# Fitting an antibody to a charged, helical surface

How does an antibody grip a surface crowded with charges? This site on a bacterial macro domain-containing protein is mostly helical, with a few hydrophobic side chains scattered among acidic and basic ones. Charged groups are comfortable in water, so a binder has to compensate for any water it displaces.

The structures and binding outcomes here are all computed rather than measured.

Target: MKYKIIQDDVFNHKDCYYAHCISRDYALGAGIAVEFNRRYNMKKILIELSKEKPETLKEKCIEVDNVFNLITKDRYWQIPSYKSLEESLIEMREKISENKNIKRLVMPKIGCGLDRLSWDKVEPMIKDIFKDLDIEIVVCYL

Starting antibody Fv: VH: QVQLVQSGAEVKKPGASVKVSCKASGYIPNEIPFHWVRQAPGQGLEWMGYIQLKSGDTKYNEKFKGKATMTSDTSASTAYMELSSLRSDDTAVYYCARPLGVYTLALKYWGQGTTVTVSS VL: DIVMTQSPSTLSASVGDRVTITCKASQSIDDELAWYQQKPGKAPKLLISDASTLQSGVPSRFSGSGSGTEFTLTISSLQPDDFATYFCQQALTDSLTFGQGTKLEIK

Structure prediction before any mutation:
Amino acid sequence: MKYKIIQDDVFNHKDCYYAHCISRDYALGAGIAVEFNRRYNMKKILIELSKEKPETLKEKCIEVDNVFNLITKDRYWQIPSYKSLEESLIEMREKISENKNIKRLVMPKIGCGLDRLSWDKVEPMIKDIFKDLDIEIVVCYL
Amino acid sequence: QVQLVQSGAEVKKPGASVKVSCKASGYIPNEIPFHWVRQAPGQGLEWMGYIQLKSGDTKYNEKFKGKATMTSDTSASTAYMELSSLRSDDTAVYYCARPLGVYTLALKYWGQGTTVTVSS
Amino acid sequence: DIVMTQSPSTLSASVGDRVTITCKASQSIDDELAWYQQKPGKAPKLLISDASTLQSGVPSRFSGSGSGTEFTLTISSLQPDDFATYFCQQALTDSLTFGQGTKLEIK
Repeated sequence: MKYKIIQDDVFNHKDCYYAHCISRDYALGAGIAVEFNRRYNMKKILIELSKEKPETLKEKCIEVDNVFNLITKDRYWQIPSYKSLEESLIEMREKISENKNIKRLVMPKIGCGLDRLSWDKVEPMIKDIFKDLDIEIVVCYL
Repeated sequence: QVQLVQSGAEVKKPGASVKVSCKASGYIPNEIPFHWVRQAPGQGLEWMGYIQLKSGDTKYNEKFKGKATMTSDTSASTAYMELSSLRSDDTAVYYCARPLGVYTLALKYWGQGTTVTVSS
Repeated sequence: DIVMTQSPSTLSASVGDRVTITCKASQSIDDELAWYQQKPGKAPKLLISDASTLQSGVPSRFSGSGSGTEFTLTISSLQPDDFATYFCQQALTDSLTFGQGTKLEIK
């Protein structure tokens, strides 16, 4: 695994997969999730997927196109736990392990800001979970 | 790549002690504990306890208090378990294992196991 | 301590059979259950975490379900490589406990 954290916009990075955190209610109404919804029509896709495949309502990481939607809380107004974030990251790791074409993963400082988790705890969690994978992880902050 | 490598097999007489090591290669998160699991011949898996490598904090299954002593060497990324006053019923394979994460306690990474044989 | 009880203790089946192993917890553990496969002379291998999350490299014929106190491991079409002993483990508390194991044998 290669890892870097840089001051940049997540969307300035191309030919990659993205990750961001959302709630199980698929609100996508705040933070970077607004941009993922605008660019991908993500909310509509997630709602339609849950109707077509109801088992996705139990998933903690939902892949749509080149975006991993990490389900870290049930409702948009809640604060995620470190446990829920870790569980969603582990599911993402398993999906990446099964697809060798995924070489770059780009994300914001997930769990921080509006979600109020400490980057001092989240960063080591990311590094541990993805340590043994042959990928580059880029964490972007503004 | 995370890999747990345990010390080799041991044959001991009753009353002796043995110290099993578990070295983690690659990466060691500060907050993820190393668990010890026993398996007697033909038997199931039995959790013995864990140690946090950095803090040295331990938790023991009550059954093994006084039998097992867990220690660590953070600089060597190594956990140790010492078994004292060995008896024939301490004959088993002893595994070290670590969980998926700090909050996800399923044991993903396992050592190869260390066979301890206590012969009368 | 949370007691984990597996059934059956031994299961005989043929290649191609659908196999179900049950694990019961003495109290609710939500979805905090793991399944392991162990072959003779080898360390256990994690198959499933959080009741239903399949680990990478585990064949899709393996699935897990359940929540609360009752959980199942299902193998949809048994293969020769699947004859092994299977263990459940509660992962709710840091005082881990295992089921007693289920030996899956060729009929």

Numbering is sequential along each chain, and antibody residues are marked VH or VL. Each candidate is built from and compared with the parent, the best design so far.

## VH Y103W/VL Q55Y

Problem: VH Y103 in CDR-H3 rests against target Y82, K83, E86 and M125, while VL Q55 in CDR-L2 grazes target E94. Is enlarging both, to tryptophan and tyrosine, an upgrade?

Solution: No, it's a large predicted downgrade, with no reliable binding arrangement. Crowding is plausible, but either mutation could be responsible.

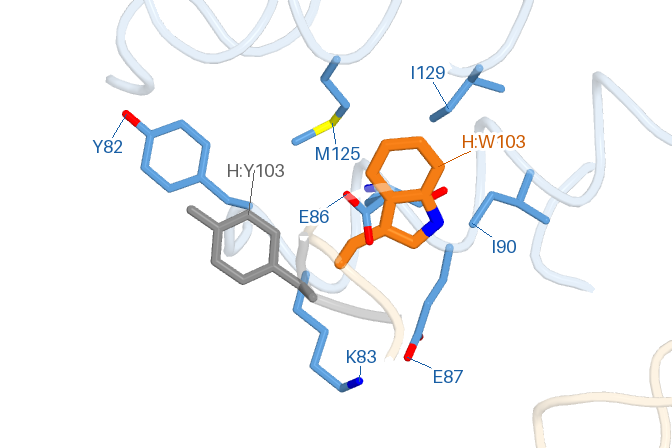
VH Y103W overlaid on the parent's pose, with the old side chain gray, the new one orange and target residues, including Y82, K83, E86 and M125, blue. Dashes in these pictures mark polar contacts in a single prediction; some don't hold up in repeat predictions, and the text doesn't count them.

## VH L100Y

Problem: VH L100 in CDR-H3 leans on target I90. Can we order a tyrosine version without worrying about binding?

Solution: No, predicted binding drops sharply, and no convincing complex forms. Leucine is a natural hydrophobic partner for isoleucine, and a longer, rigid ring may not fit.

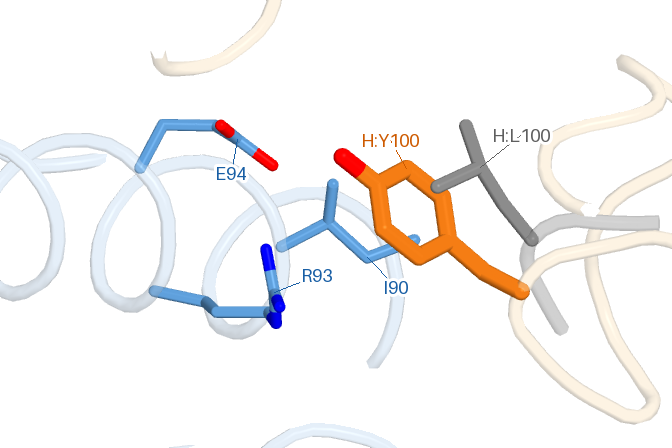
VH L100Y overlaid on the parent's pose near target I90, R93 and E94.

## VH Y103L

Problem: Besides its packing, VH Y103 makes backbone hydrogen bonds with target K83 and E86. Is leucine here a gain or a loss?

Solution: Seemingly a heavy loss, with no dependable pose predicted. Leucine is hydrophobic but probably cannot replace the ring's broad, flat face.

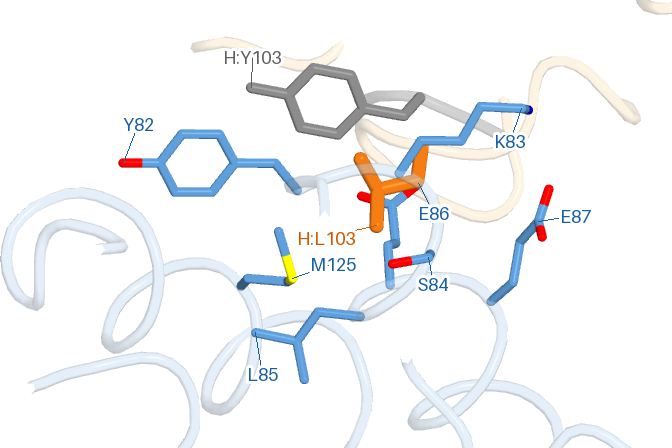
VH Y103L overlaid on the parent's pose beside target Y82, K83, E86 and M125.

## VH Q52K

Problem: VH Q52 in CDR-H2 has no lasting contact with the target. Should we worry that lysine might wreck binding?

Solution: No, it is predicted to enhance binding greatly, and this candidate becomes the parent. The lysine makes no consistent contact either, but the antibody shifts. VH Y27 leaves target K131 and settles against I90, R93 and I129, while target D128 loses its packing with VH P29 and its salt bridge with VH R98. Longer-range attraction to the target's acids may contribute, though the contacts don't reveal why the pose moves.

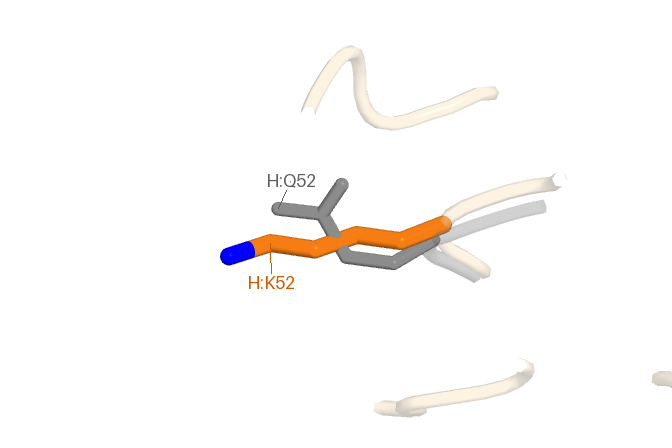
VH Q52K, with the earlier antibody overlaid on the new pose.

## VH Y109P

Problem: VH Y109 in CDR-H3 only brushes target E94. Does proline improve binding, or is it a liability?

Solution: It's a predicted liability. The proline has no stable target contact, and the pose moves again. VH P29, Y103 and T104 regain contacts, but VH Y27 loses target I90, R93 and I129. Proline's constrained backbone may reshape the loop's base.

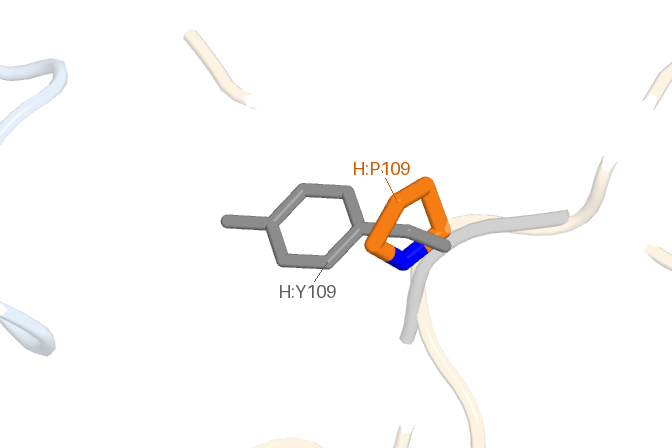
VH Y109P, with the parent overlaid on the new pose.

## VH L105R

Problem: VH L105 in CDR-H3 has no regular partner on the target. True or false: arginine here changes binding very little.

Solution: False; predicted binding improves, and the mutation is carried forward. Arginine finds no regular partner either, so contacts don't explain the gain. Added positive charge may again help.

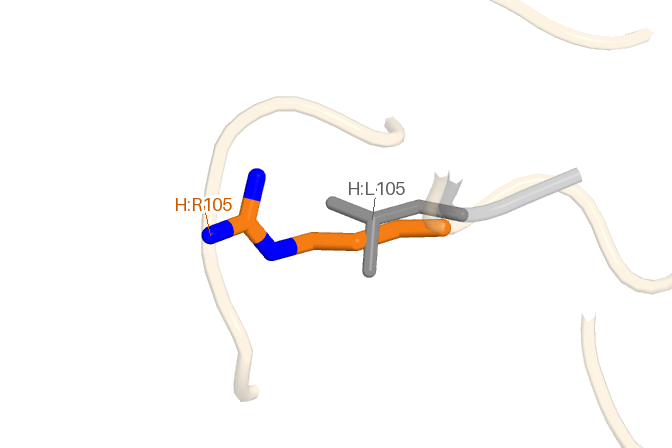
A close-up of VH L105R.

## VH P33K/T104S

Problem: VH P33 in CDR-H1 makes no persistent target contact, while VH T104 in CDR-H3 now sits against target K83. Is switching them to lysine and serine an upgrade?

Solution: Yes, it's a predicted upgrade, and both mutations join the parent. VH K33 also lacks a persistent contact, and VH S104 merely skims target K83, E86 and E87. Charge, backbone freedom or reduced bulk could help, but neither mutation can claim the credit alone.

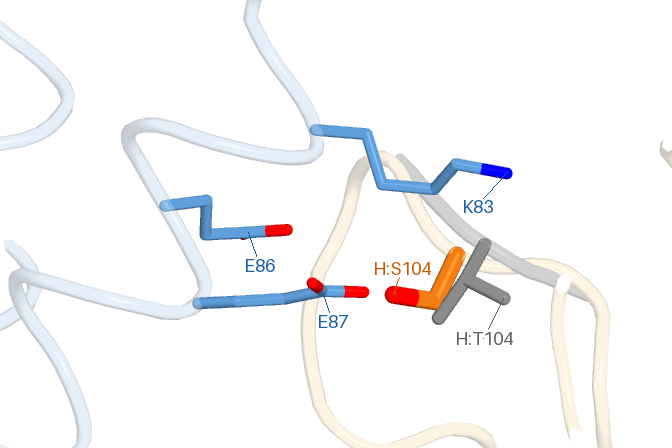
VH T104S beside target K83, E86 and E87.

## VH G101Y/S104R

Problem: In CDR-H3, VH G101 grazes target E86 and I90, and VH S104 lightly meets target K83, E86 and E87. Can we order tyrosine and arginine here without risking binding?

Solution: No, binding is expected to fall steeply, and no credible pose emerges. Two large side chains may be too much so close to the helix.

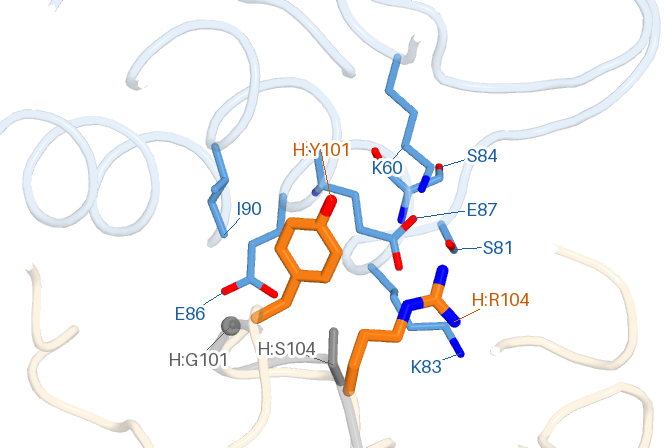
VH G101Y/S104R overlaid on the parent's pose near target K83, E86, E87 and I90.

## VH N30F/G101A

Problem: VH N30 in CDR-H1 packs against target D128 and hydrogen-bonds to both D128 and K131; VH G101 just reaches target E86 and I90. Are phenylalanine and alanine, respectively, a gain or a loss?

Solution: The prediction is a large loss. VH F30 keeps only the backbone bond to target D128. VH A101 presses on target E86 and VH S104 bonds to target E87, but VH I28 loses its backbone bond to target K131 and VH Y103 its packing on target E86. Removing asparagine's polar amide probably hurts, although alanine may share the blame.

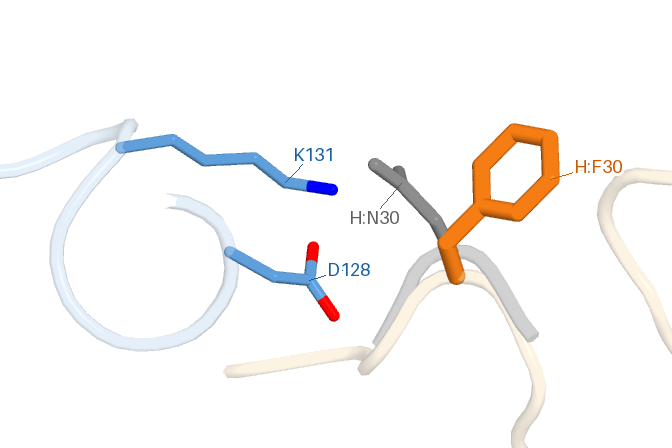
VH N30F beside target D128 and K131.

## VH G101A/Y103F

Problem: VH G101 skims target E86 and I90, and VH Y103 nestles among target Y82, K83, E86 and M125. Should we worry about adding a methyl to the first and removing the second's hydroxyl?

Solution: Yes, binding is predicted to worsen. Yet phenylalanine retains tyrosine's contacts, alanine meets target E86, and VH S104 gains a hydrogen bond to target E87. The contacts don't explain the decline; losing glycine's flexibility or the hydroxyl might.

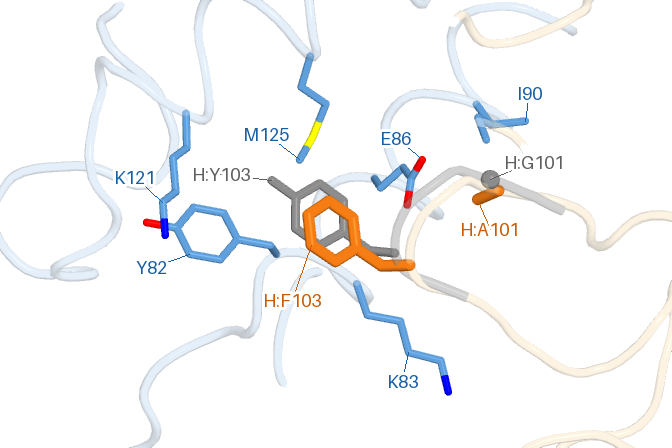
VH G101A/Y103F among target Y82, K83, E86, I90 and M125.

## VH Y27H

Problem: VH Y27 in CDR-H1 lies across target I90, R93 and I129. Does histidine improve binding, or is it a liability?

Solution: Neither; it's predicted to be neutral, so the parent stays. Histidine loses target I90 but keeps R93 and I129, suggesting that a smaller ring suffices.

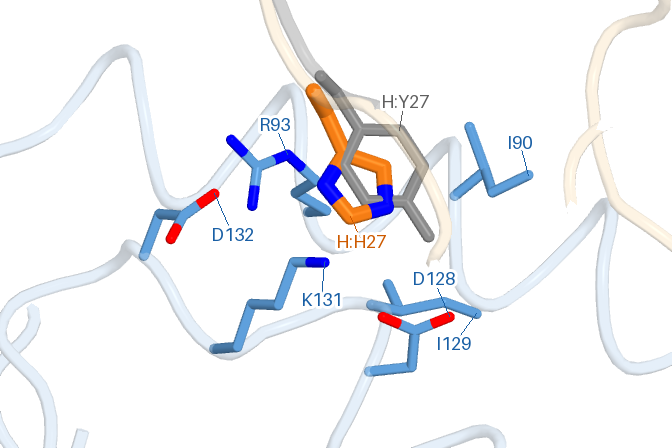
VH Y27H near target I90, R93 and I129.

## VH G101S/Y103F

Problem: VH G101 brushes target E86 and I90, while VH Y103 contacts target Y82, K83, E86 and M125. True or false: substituting serine and phenylalanine changes binding very little.

Solution: False; predicted binding deteriorates badly. Phenylalanine again preserves the ring's contacts, and serine both packs against and hydrogen-bonds to target E86. Only position 101 separates this candidate from the milder VH G101A/Y103F, so serine appears less welcome than alanine. Its new bond may not repay the cost of crowding or shedding water.

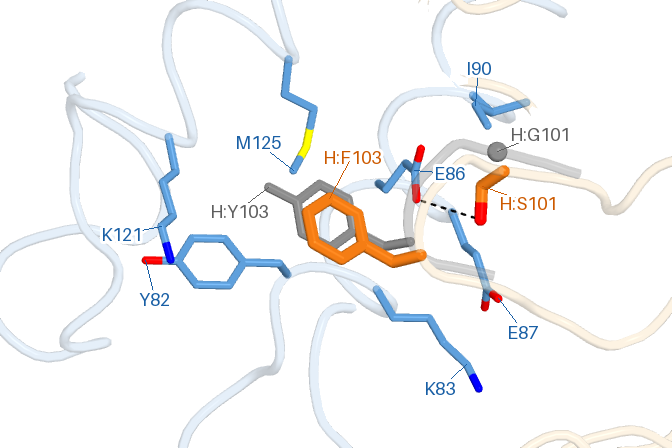
VH G101S/Y103F among target Y82, K83, E86, I90 and M125.

## VL E32D

Problem: VL E32 in CDR-L1 forms a salt bridge with target K83. Is the shorter aspartate an upgrade?

Solution: No, it's a predicted sideways move, and the parent keeps glutamate. The salt bridge survives, probably because the flexible lysine can reach either acid.

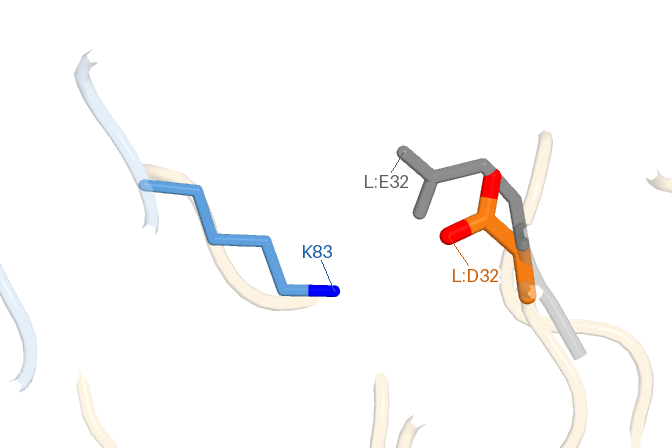
VL E32D beside target K83.

## VH G101Y

Problem: VH G101 makes only glancing contact with target E86 and I90. Can we order the tyrosine mutation alone without fear of losing binding?

Solution: No, predicted binding plunges, with no trustworthy pose. This mutation is damaging even without VH S104R, probably because the ring has no room against the helix.

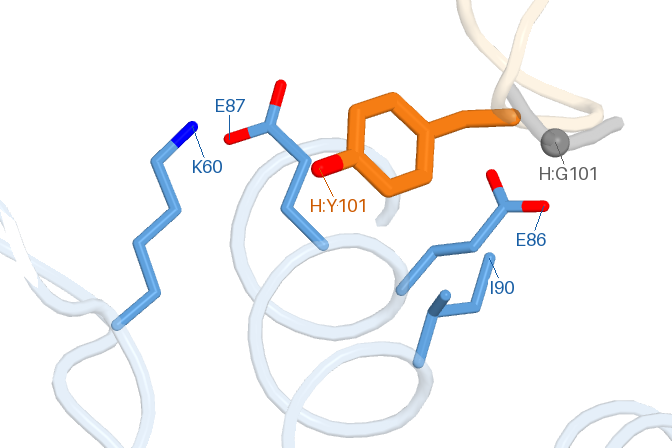
VH G101Y near target K60, E86, E87 and I90.

## What this target wants

The best design carries VH P33K/Q52K/T104S/L105R and is predicted to bind far better than the start, with a confidently modelled interface.

Final antibody Fv: VH: QVQLVQSGAEVKKPGASVKVSCKASGYIPNEIKFHWVRQAPGQGLEWMGYIKLKSGDTKYNEKFKGKATMTSDTSASTAYMELSSLRSDDTAVYYCARPLGVYSRALKYWGQGTTVTVSS VL: DIVMTQSPSTLSASVGDRVTITCKASQSIDDELAWYQQKPGKAPKLLISDASTLQSGVPSRFSGSGSGTEFTLTISSLQPDDFATYFCQQALTDSLTFGQGTKLEIK

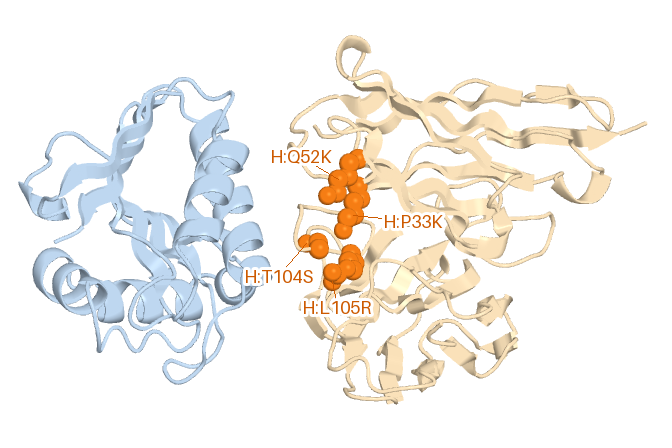
The final complex, with the target pale blue, the antibody pale orange and side chains that differ from the start as orange spheres.

The predictions favor a close-fitting CDR-H3: leucine at VH 100 against target E87 and I90, glycine at VH 101, and tyrosine at VH 103 against target Y82, K83, E86 and M125. Backbone hydrogen bonds tie VH V102 and Y103 to target E86.

Around that core, they favor a ring at VH 27, tyrosine or histidine, and apparently a polar asparagine at VH 30 for target D128 and K131, supported by the backbone of VH I28. Either acid serves at VL 32, which joins VL D50 in pairing with target K83. Positive side chains at VH 52 and 105 help without lasting contact, as may the VH K33 that accompanies S104.

The changes to avoid, by these predictions, are extra bulk at VH 100 or 101, leucine in place of the VH 103 ring, and proline at VH 109.